The target was an Immunity protein 35 domain-containing protein from Bacteroidota.

Target sequence: MITVEQARDIALAELARALPKYDFVLLDDETVTMPYGWIFWYNTRKYLETGDIMASTPGNAPFVVERSDGRIHYLPTGVPFPEALRKVERIIEAR

Starting minibinder sequence: MSKLFKERVKDFTRQLLENMQKREEKYKGDKGKIDEEFIESFIERYFGGKNAEEFLEAVLKKVKKEKIEDVDELADVIVDLWLEYYPEDAQ

Structure prediction before any mutation:
Amino acid sequence: MITVEQARDIALAELARALPKYDFVLLDDETVTMPYGWIFWYNTRKYLETGDIMASTPGNAPFVVERSDGRIHYLPTGVPFPEALRKVERIIEAR
Amino acid sequence: MSKLFKERVKDFTRQLLENMQKREEKYKGDKGKIDEEFIESFIERYFGGKNAEEFLEAVLKKVKKEKIEDVDELADVIVDLWLEYYPEDAQ
Repeated sequence: MITVEQARDIALAELARALPKYDFVLLDDETVTMPYGWIFWYNTRKYLETGDIMASTPGNAPFVVERSDGRIHYLPTGVPFPEALRKVERIIEAR
Repeated sequence: MSKLFKERVKDFTRQLLENMQKREEKYKGDKGKIDEEFIESFIERYFGGKNAEEFLEAVLKKVKKEKIEDVDELADVIVDLWLEYYPEDAQ
């Protein structure tokens, strides 16, 4: 089991590892807590600092960090979030 | 999973609505009112998809009819209508 602080560190490392092209930061005020972990959103630092939609990038897939071991699951984009949640939760349940 | 999917989606939706209100307070200096513009922005961002416009109109109609001004009630309405429109997601 990990803490939310540990999950946040994992999320930051994931941004640096997988998404280095933009100056992405976590949107801490948008983090969602679920029984199985935390869902993290991210966007550019400029967007976080200004709220200016023109500074944001579209199509950023949020991701779950599992409470049990910190495994990462990206939510599918292009579908409504209830469907995306169902898909990710089925994967988590199967583990 | 300690809760039914419907309950997890309602909790998820409530958190997103609260987060959006908080974001509006941060950047606009005022907590977002639950009005048509707020609801449209929320649906487009999180519940968007092929039939987003039809779903949005259904949400707006129910919000107006029931005079919903509370985030918890709005989350319930959005998710209940979503599962009526897309019963495959209801399990």

All structures and binding outcomes here were computed, not measured.

The first mutant combined F5→L and Y46→H in the binder. In the starting design, the initial baseline, F5 lay against target P82, L85 and R86, while Y46 met target F81 through packing and a backbone hydrogen bond. Versus the baseline, the mutant was predicted to be the weaker binder. H46 preserved both interactions, but L5 reached only target R86. Lost nonpolar contact was a plausible cause, although neither mutation was tested alone.

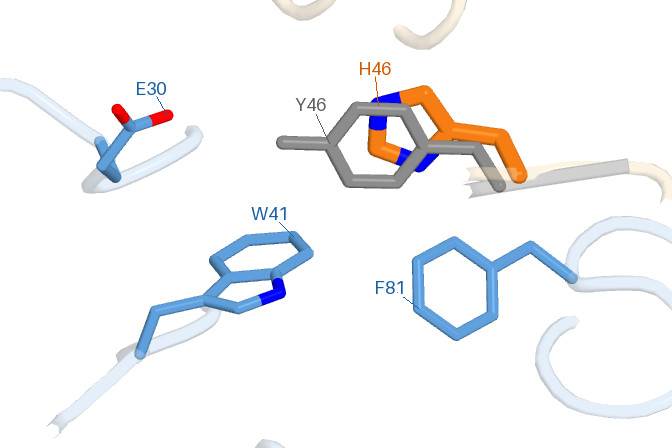
Y46→H near target E30, W41 and F81, with the old side chain gray, the new one orange and target residues blue. The close-ups each come from a single predicted structure, whose polar contacts are dashed; the text goes by what most predictions agree on, which may be fewer bonds.

D11→N and F12→Q altered helix 1, where D11 grazed target T33 and F12 nestled among target V32, M34, I39, W41, F81 and L85. The computed verdict was strongly destabilizing for binding. No reliable bound arrangement emerged, probably because a polar amide suited this hydrophobic patch poorly.

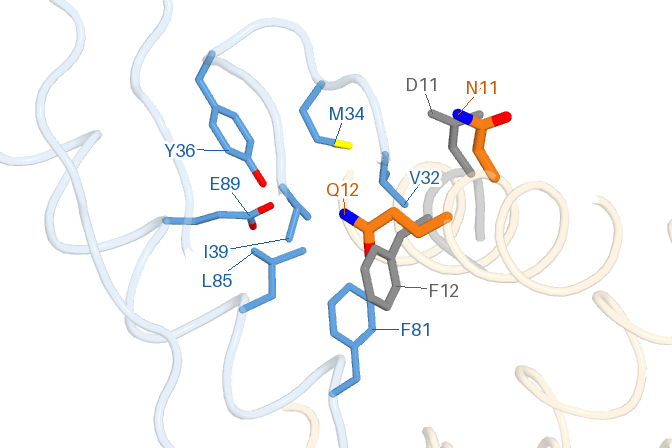
F12→Q and D11→N, with target residues including V32, M34, I39, F81 and L85.

M1→H and S2→L changed the binder's N-terminus. M1 had touched target Y36, E89, I92 and E93, whereas S2 only brushed target P35. Predicted engagement faded. Neither new residue held a contact, and binder F5 lost target P82; these losses may have outweighed new salt bridges elsewhere.

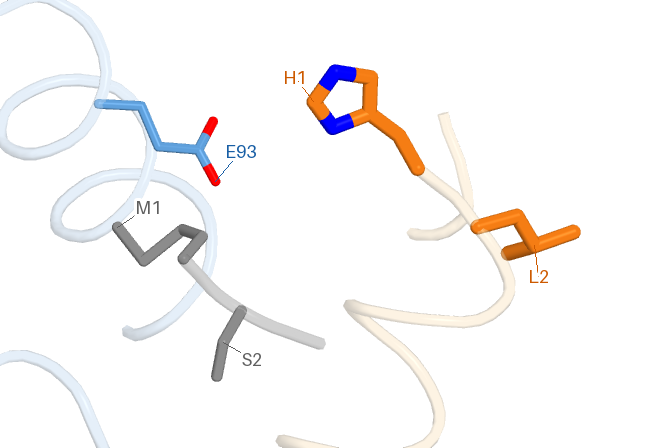
M1→H and S2→L near target E93, with the old binder overlaid on the new pose.

R8→I and N19→T replaced a salt bridge to target E89 and a hydrogen bond to the target E30 backbone, respectively. The modelled grip loosened greatly. I8 touched target M34, and T19 bonded to the target D29 backbone instead. Isoleucine's inability to pair with a carboxylate may have contributed.

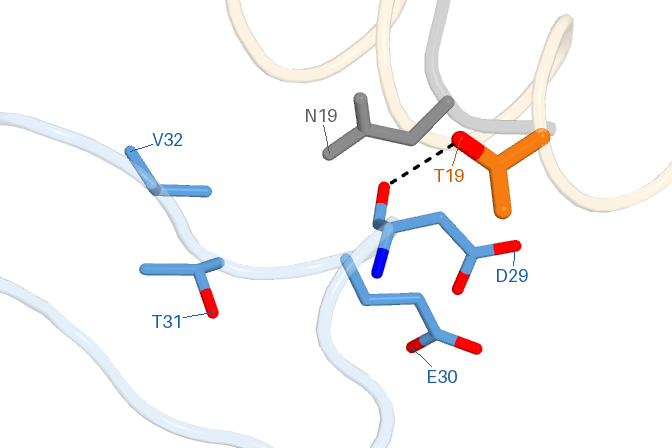
N19→T beside target D29, E30, T31 and V32.

The next mutant carried R23→T and F47→Y. R23 had formed a salt bridge with target E30, and loop residue F47 had rested on target P82. It was predicted to bind far more weakly than the baseline. Because it could not be placed confidently, the lost charge and added hydroxyl both remained possible causes.

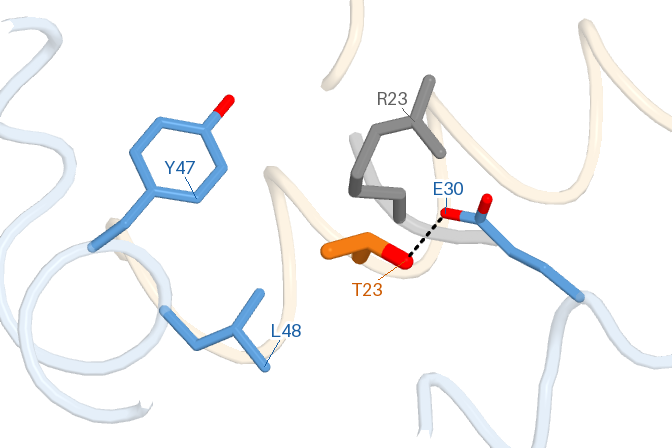
R23→T near target E30, Y47 and L48.

M20→Q changed a helix 1 residue without stable target contact, and G48→P a loop residue that skimmed target P80. The computed verdict was stabilizing for binding. P48 settled against target G78 and V79, while binder V9, T13 and L16 gained contact with target F81. Proline may have stiffened the loop while adding nonpolar surface, though Q20 could also have helped. Both mutations entered the baseline.

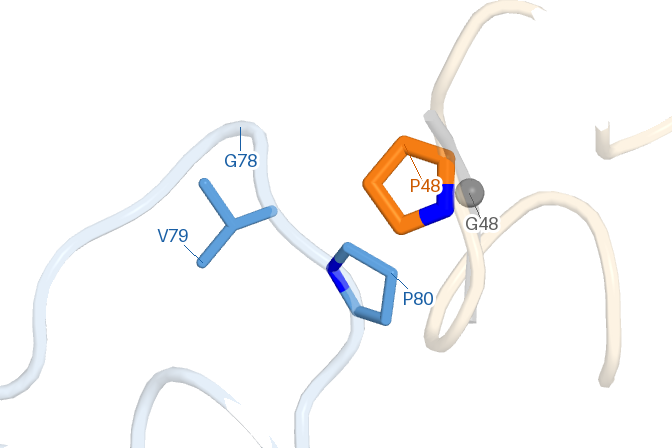
G48→P beside target G78, V79 and P80.

M1→S was paired with Y85→L in helix 4. In the updated baseline, neither old residue touched the target consistently. Predicted engagement intensified, and both mutations were carried forward. The new side chains also made no lasting contact, but the binder's tail gained backbone hydrogen bonds, from A90 to target R86 and from Q91 to target R86 and R90. The benefit was presumably indirect.

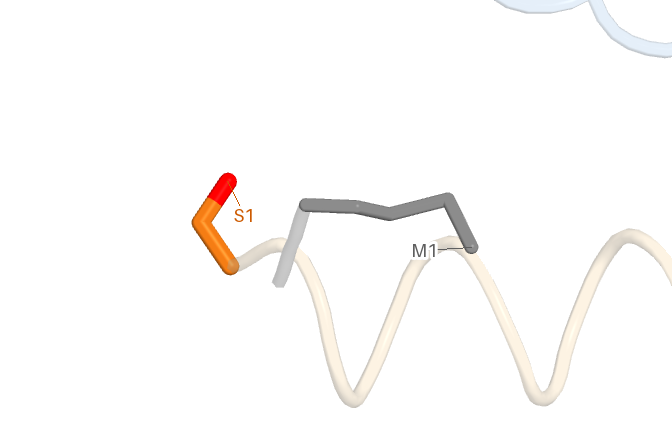
M1→S, with the old binder overlaid on the new pose and no target residue close enough to draw.

T13→A and K26→R followed. T13 had leaned on target F81, and K26 had scarcely reached target D29 and L48. The modelled grip stayed about the same, so neither was kept. A13 still touched target F81, suggesting that a methyl group sufficed, and R26 formed a salt bridge with target D29 without evident net benefit.

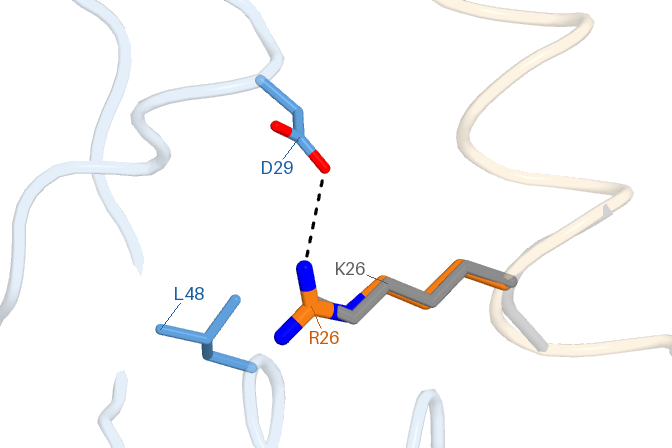
K26→R near target D29 and L48.

F47→M and D89→L altered two loop positions. F47 had covered target F81 and P82, while D89 sat near the like-charged target E83. Versus the baseline, this was predicted to be an equally good binder. M47 spanned target P80 through P82, and L89 touched target E83 and made a backbone hydrogen bond to target R86. Losses elsewhere, including the bond from binder A90, may have offset these gains.

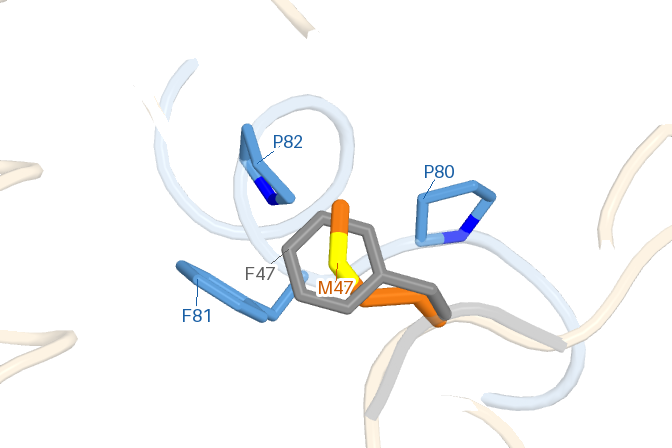
F47→M beside target P80, F81 and P82.

R8→N came with N51→K in helix 3. R8 had contacted target M34 and paired with target E89; N51 had no regular partner. The computed verdict was neutral for binding. K51 remained uninvolved, while N8 kept both neighbors and hydrogen-bonded to target E89, apparently an adequate substitute for the salt bridge.

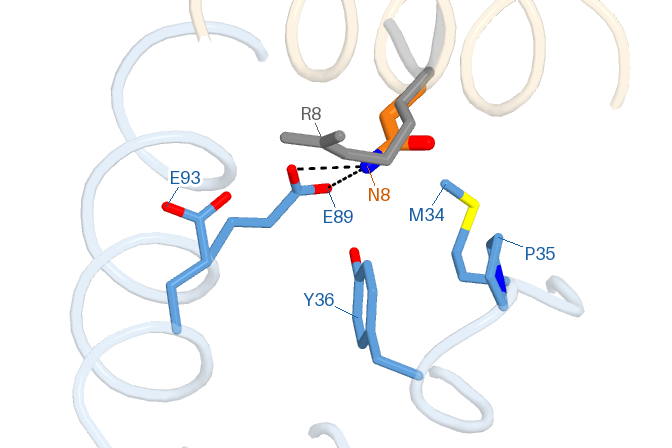
R8→N near target M34, Y36, E89 and E93.

K3→E and N51→K changed the charge at two binder positions lacking steady target contact. Predicted engagement remained steady. Neither new residue joined the interface, and binder A90 lost its bond to target R86, suggesting that this bond was dispensable.

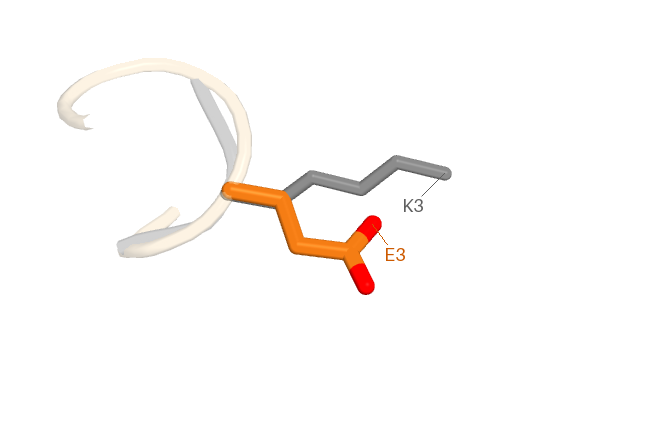
K3→E, with no target residue close enough to draw.

In the D11→E and Y27→E mutant, both changes lay on helix 1. D11 had grazed target T33 and M34, while Y27 had lain across target L48, T50 and G51, bonding to the L48 backbone. The modelled grip was essentially unchanged. Neither glutamate held a contact, but binder K26 gained a salt bridge to target D29. Either this compensated, or the tyrosine had contributed little.

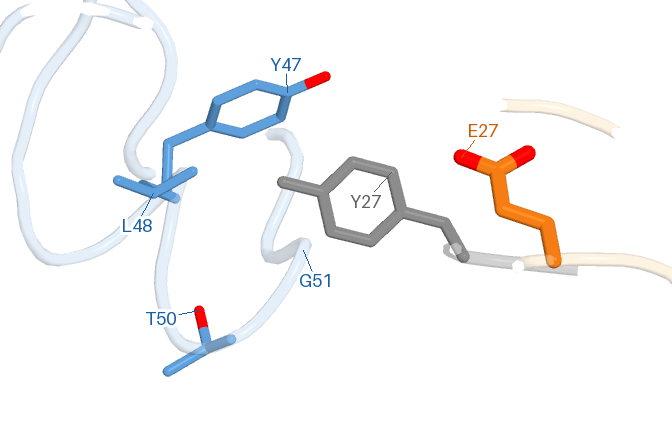
Y27→E near target Y47, L48, T50 and G51.

R8→N returned with E25→R, again replacing the arginine beside target M34 and E89, along with a glutamate that had no stable target partner. The mutant was predicted to bind about as well as the baseline. R25 stayed free and N8 again hydrogen-bonded to target E89, supporting the inference that position 8 needed no positive charge.

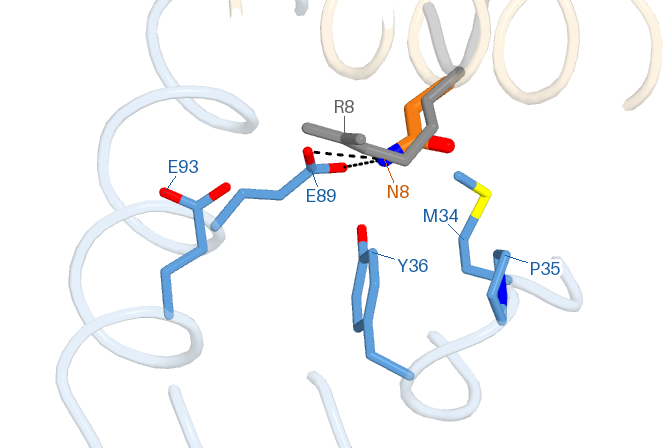
R8→N with target M34, P35, Y36, E89 and E93.

F12→L and N19→T replaced the ring in the target's hydrophobic patch and the amide bonded to the target E30 backbone. The computed verdict was destabilizing for binding. L12 reached only target V32 and F81, T19 bonded to the target D29 backbone, and binder Q15 lost its hold on target V32 and T33. Leucine probably filled the patch incompletely, though T19 may have shared responsibility.

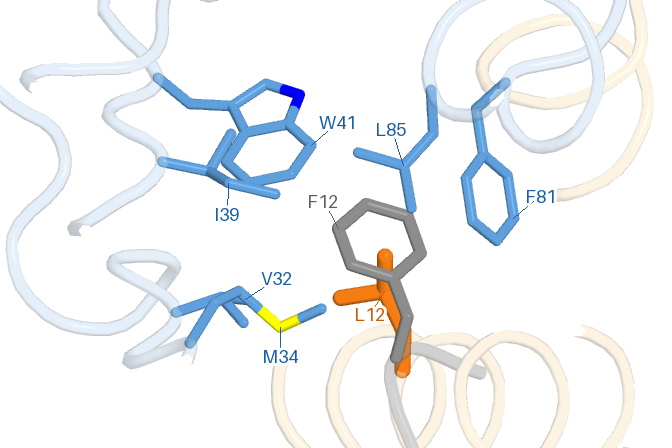
F12→L among target V32, M34, I39, W41, F81 and L85.

F12→I replaced the same ring, while K26→E reversed a charge at the fringe of target D29 and L48. Predicted engagement faded sharply. I12 retained only target V32 and F81, binder Q15 again disengaged, and E26 found no partner. An underfilled patch was the likely problem, perhaps compounded by repulsion from target D29.

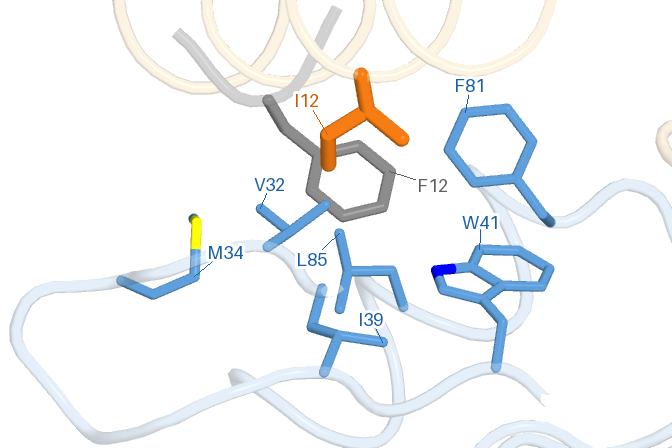
F12→I among target V32, M34, I39, W41, F81 and L85.

F47→A and P48→A trimmed the binder loop, where F47 had met target F81 and P82, and P48 target G78 and V79. The modelled grip held roughly level. A47 merely brushed target P80, but A48 touched target V79 and P80, and binder Y46 gained target P82. Neighbors apparently made up for the missing ring.

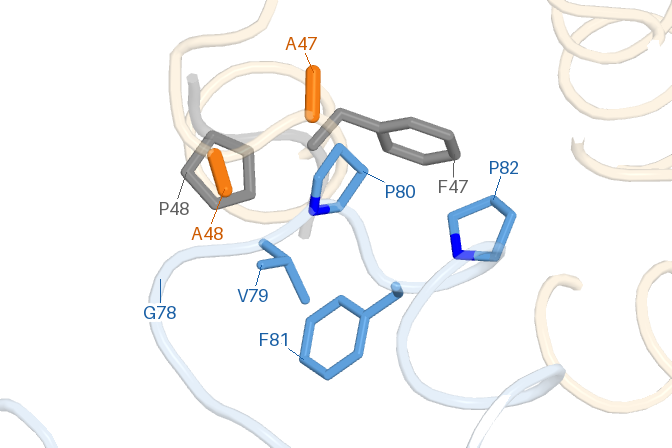
F47→A and P48→A along target G78 through P82.

F47→V and A90→S changed that ring beside target F81 and P82, together with the tail residue whose backbone bonded to target R86. Versus the baseline, the mutant was predicted to be much the weaker binder. Neither new residue maintained contact, and binder R8, L16 and Y27 lost interactions. Since alanine had been tolerated at position 47, size alone was an unlikely explanation; valine's branching or the serine may have shifted the pose.

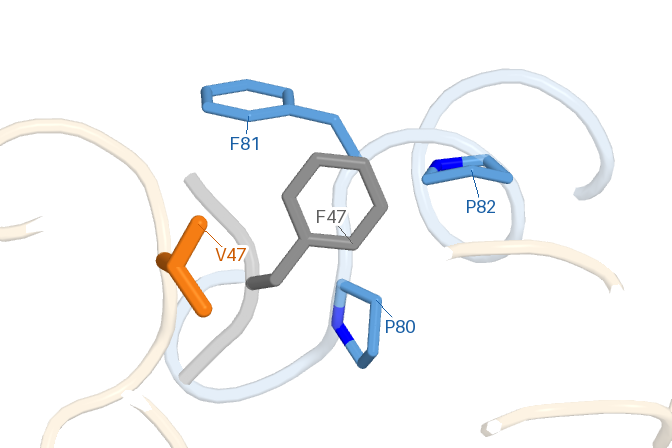
F47→V beside target P80, F81 and P82.

L16→Y and Y46→H altered two binder residues touching target F81, with L16 also against target W41. The computed verdict was destabilizing for binding. Y16 kept target W41 and hydrogen-bonded to target E30 but left F81, while H46 kept its contacts and added target W41. Binder F12 lost target M34, so the bulkier Y16 may have disturbed nearby packing. However, Y46→H had now appeared in two unfavorable mutants and could not be excluded.

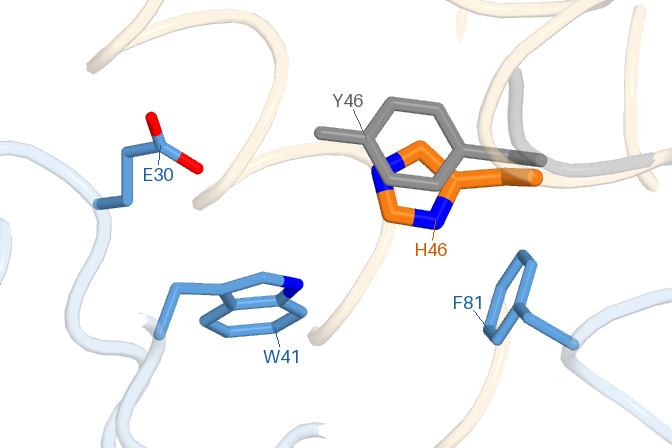
Y46→H near target E30, W41 and F81.

R8→Y and Q15→S replaced the partner of target M34 and E89 and a glutamine that touched target V32 and bonded to the target T33 backbone. Predicted engagement fell steeply. Y8 still met target M34 and hydrogen-bonded to target E89, much as the tolerated asparagine had, whereas S15 lost contact. Serine was probably too short, although tyrosine's bulk may also have mattered.

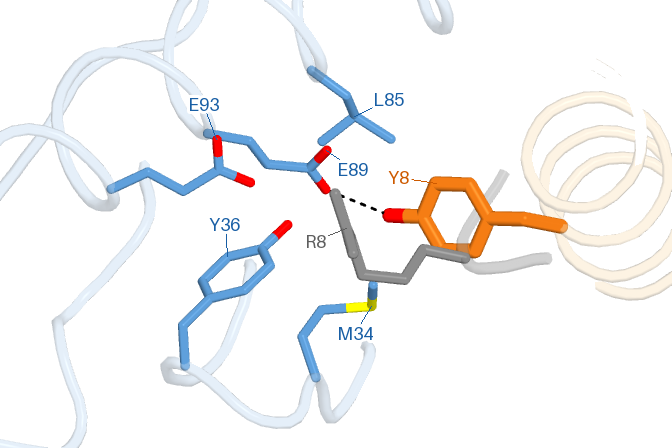
R8→Y near target M34, Y36, L85, E89 and E93.

The best design overall carried M1→S, M20→Q, G48→P and Y85→L, and was predicted to bind better than the start.

Final sequence: SSKLFKERVKDFTRQLLENQQKREEKYKGDKGKIDEEFIESFIERYFPGKNAEEFLEAVLKKVKKEKIEDVDELADVIVDLWLELYPEDAQ

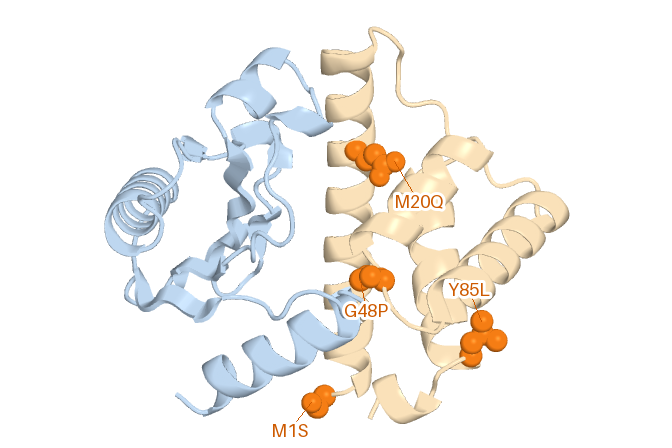
The final complex, with the target pale blue, the binder pale orange and side chains differing from the start as orange spheres.

The predictions favored a large aromatic residue at binder position 12, seated among target V32, M34, I39, W41, F81 and L85 and flanked by the binder's nonpolar F5, V9 and L16. Around this core, they favored polar partners: arginine or asparagine at position 8 for target E89, Q15 for the target T33 backbone, and N19 and R23 for target E30. Binder residues 46 to 48 covered target G78 through P82 with support from binder W82, and the best design had proline at 48 and its tail backbone against target R86 and R90.

Mutants with polar or aliphatic replacements at binder position 12, shorter side chains at 15, 19 or 23, isoleucine or tyrosine at 8, tyrosine at 16, or valine or tyrosine at 47 were disfavored, while charge changes outside the interface brought no predicted gain. Because every mutation came in a pair, these individual preferences remained inferences.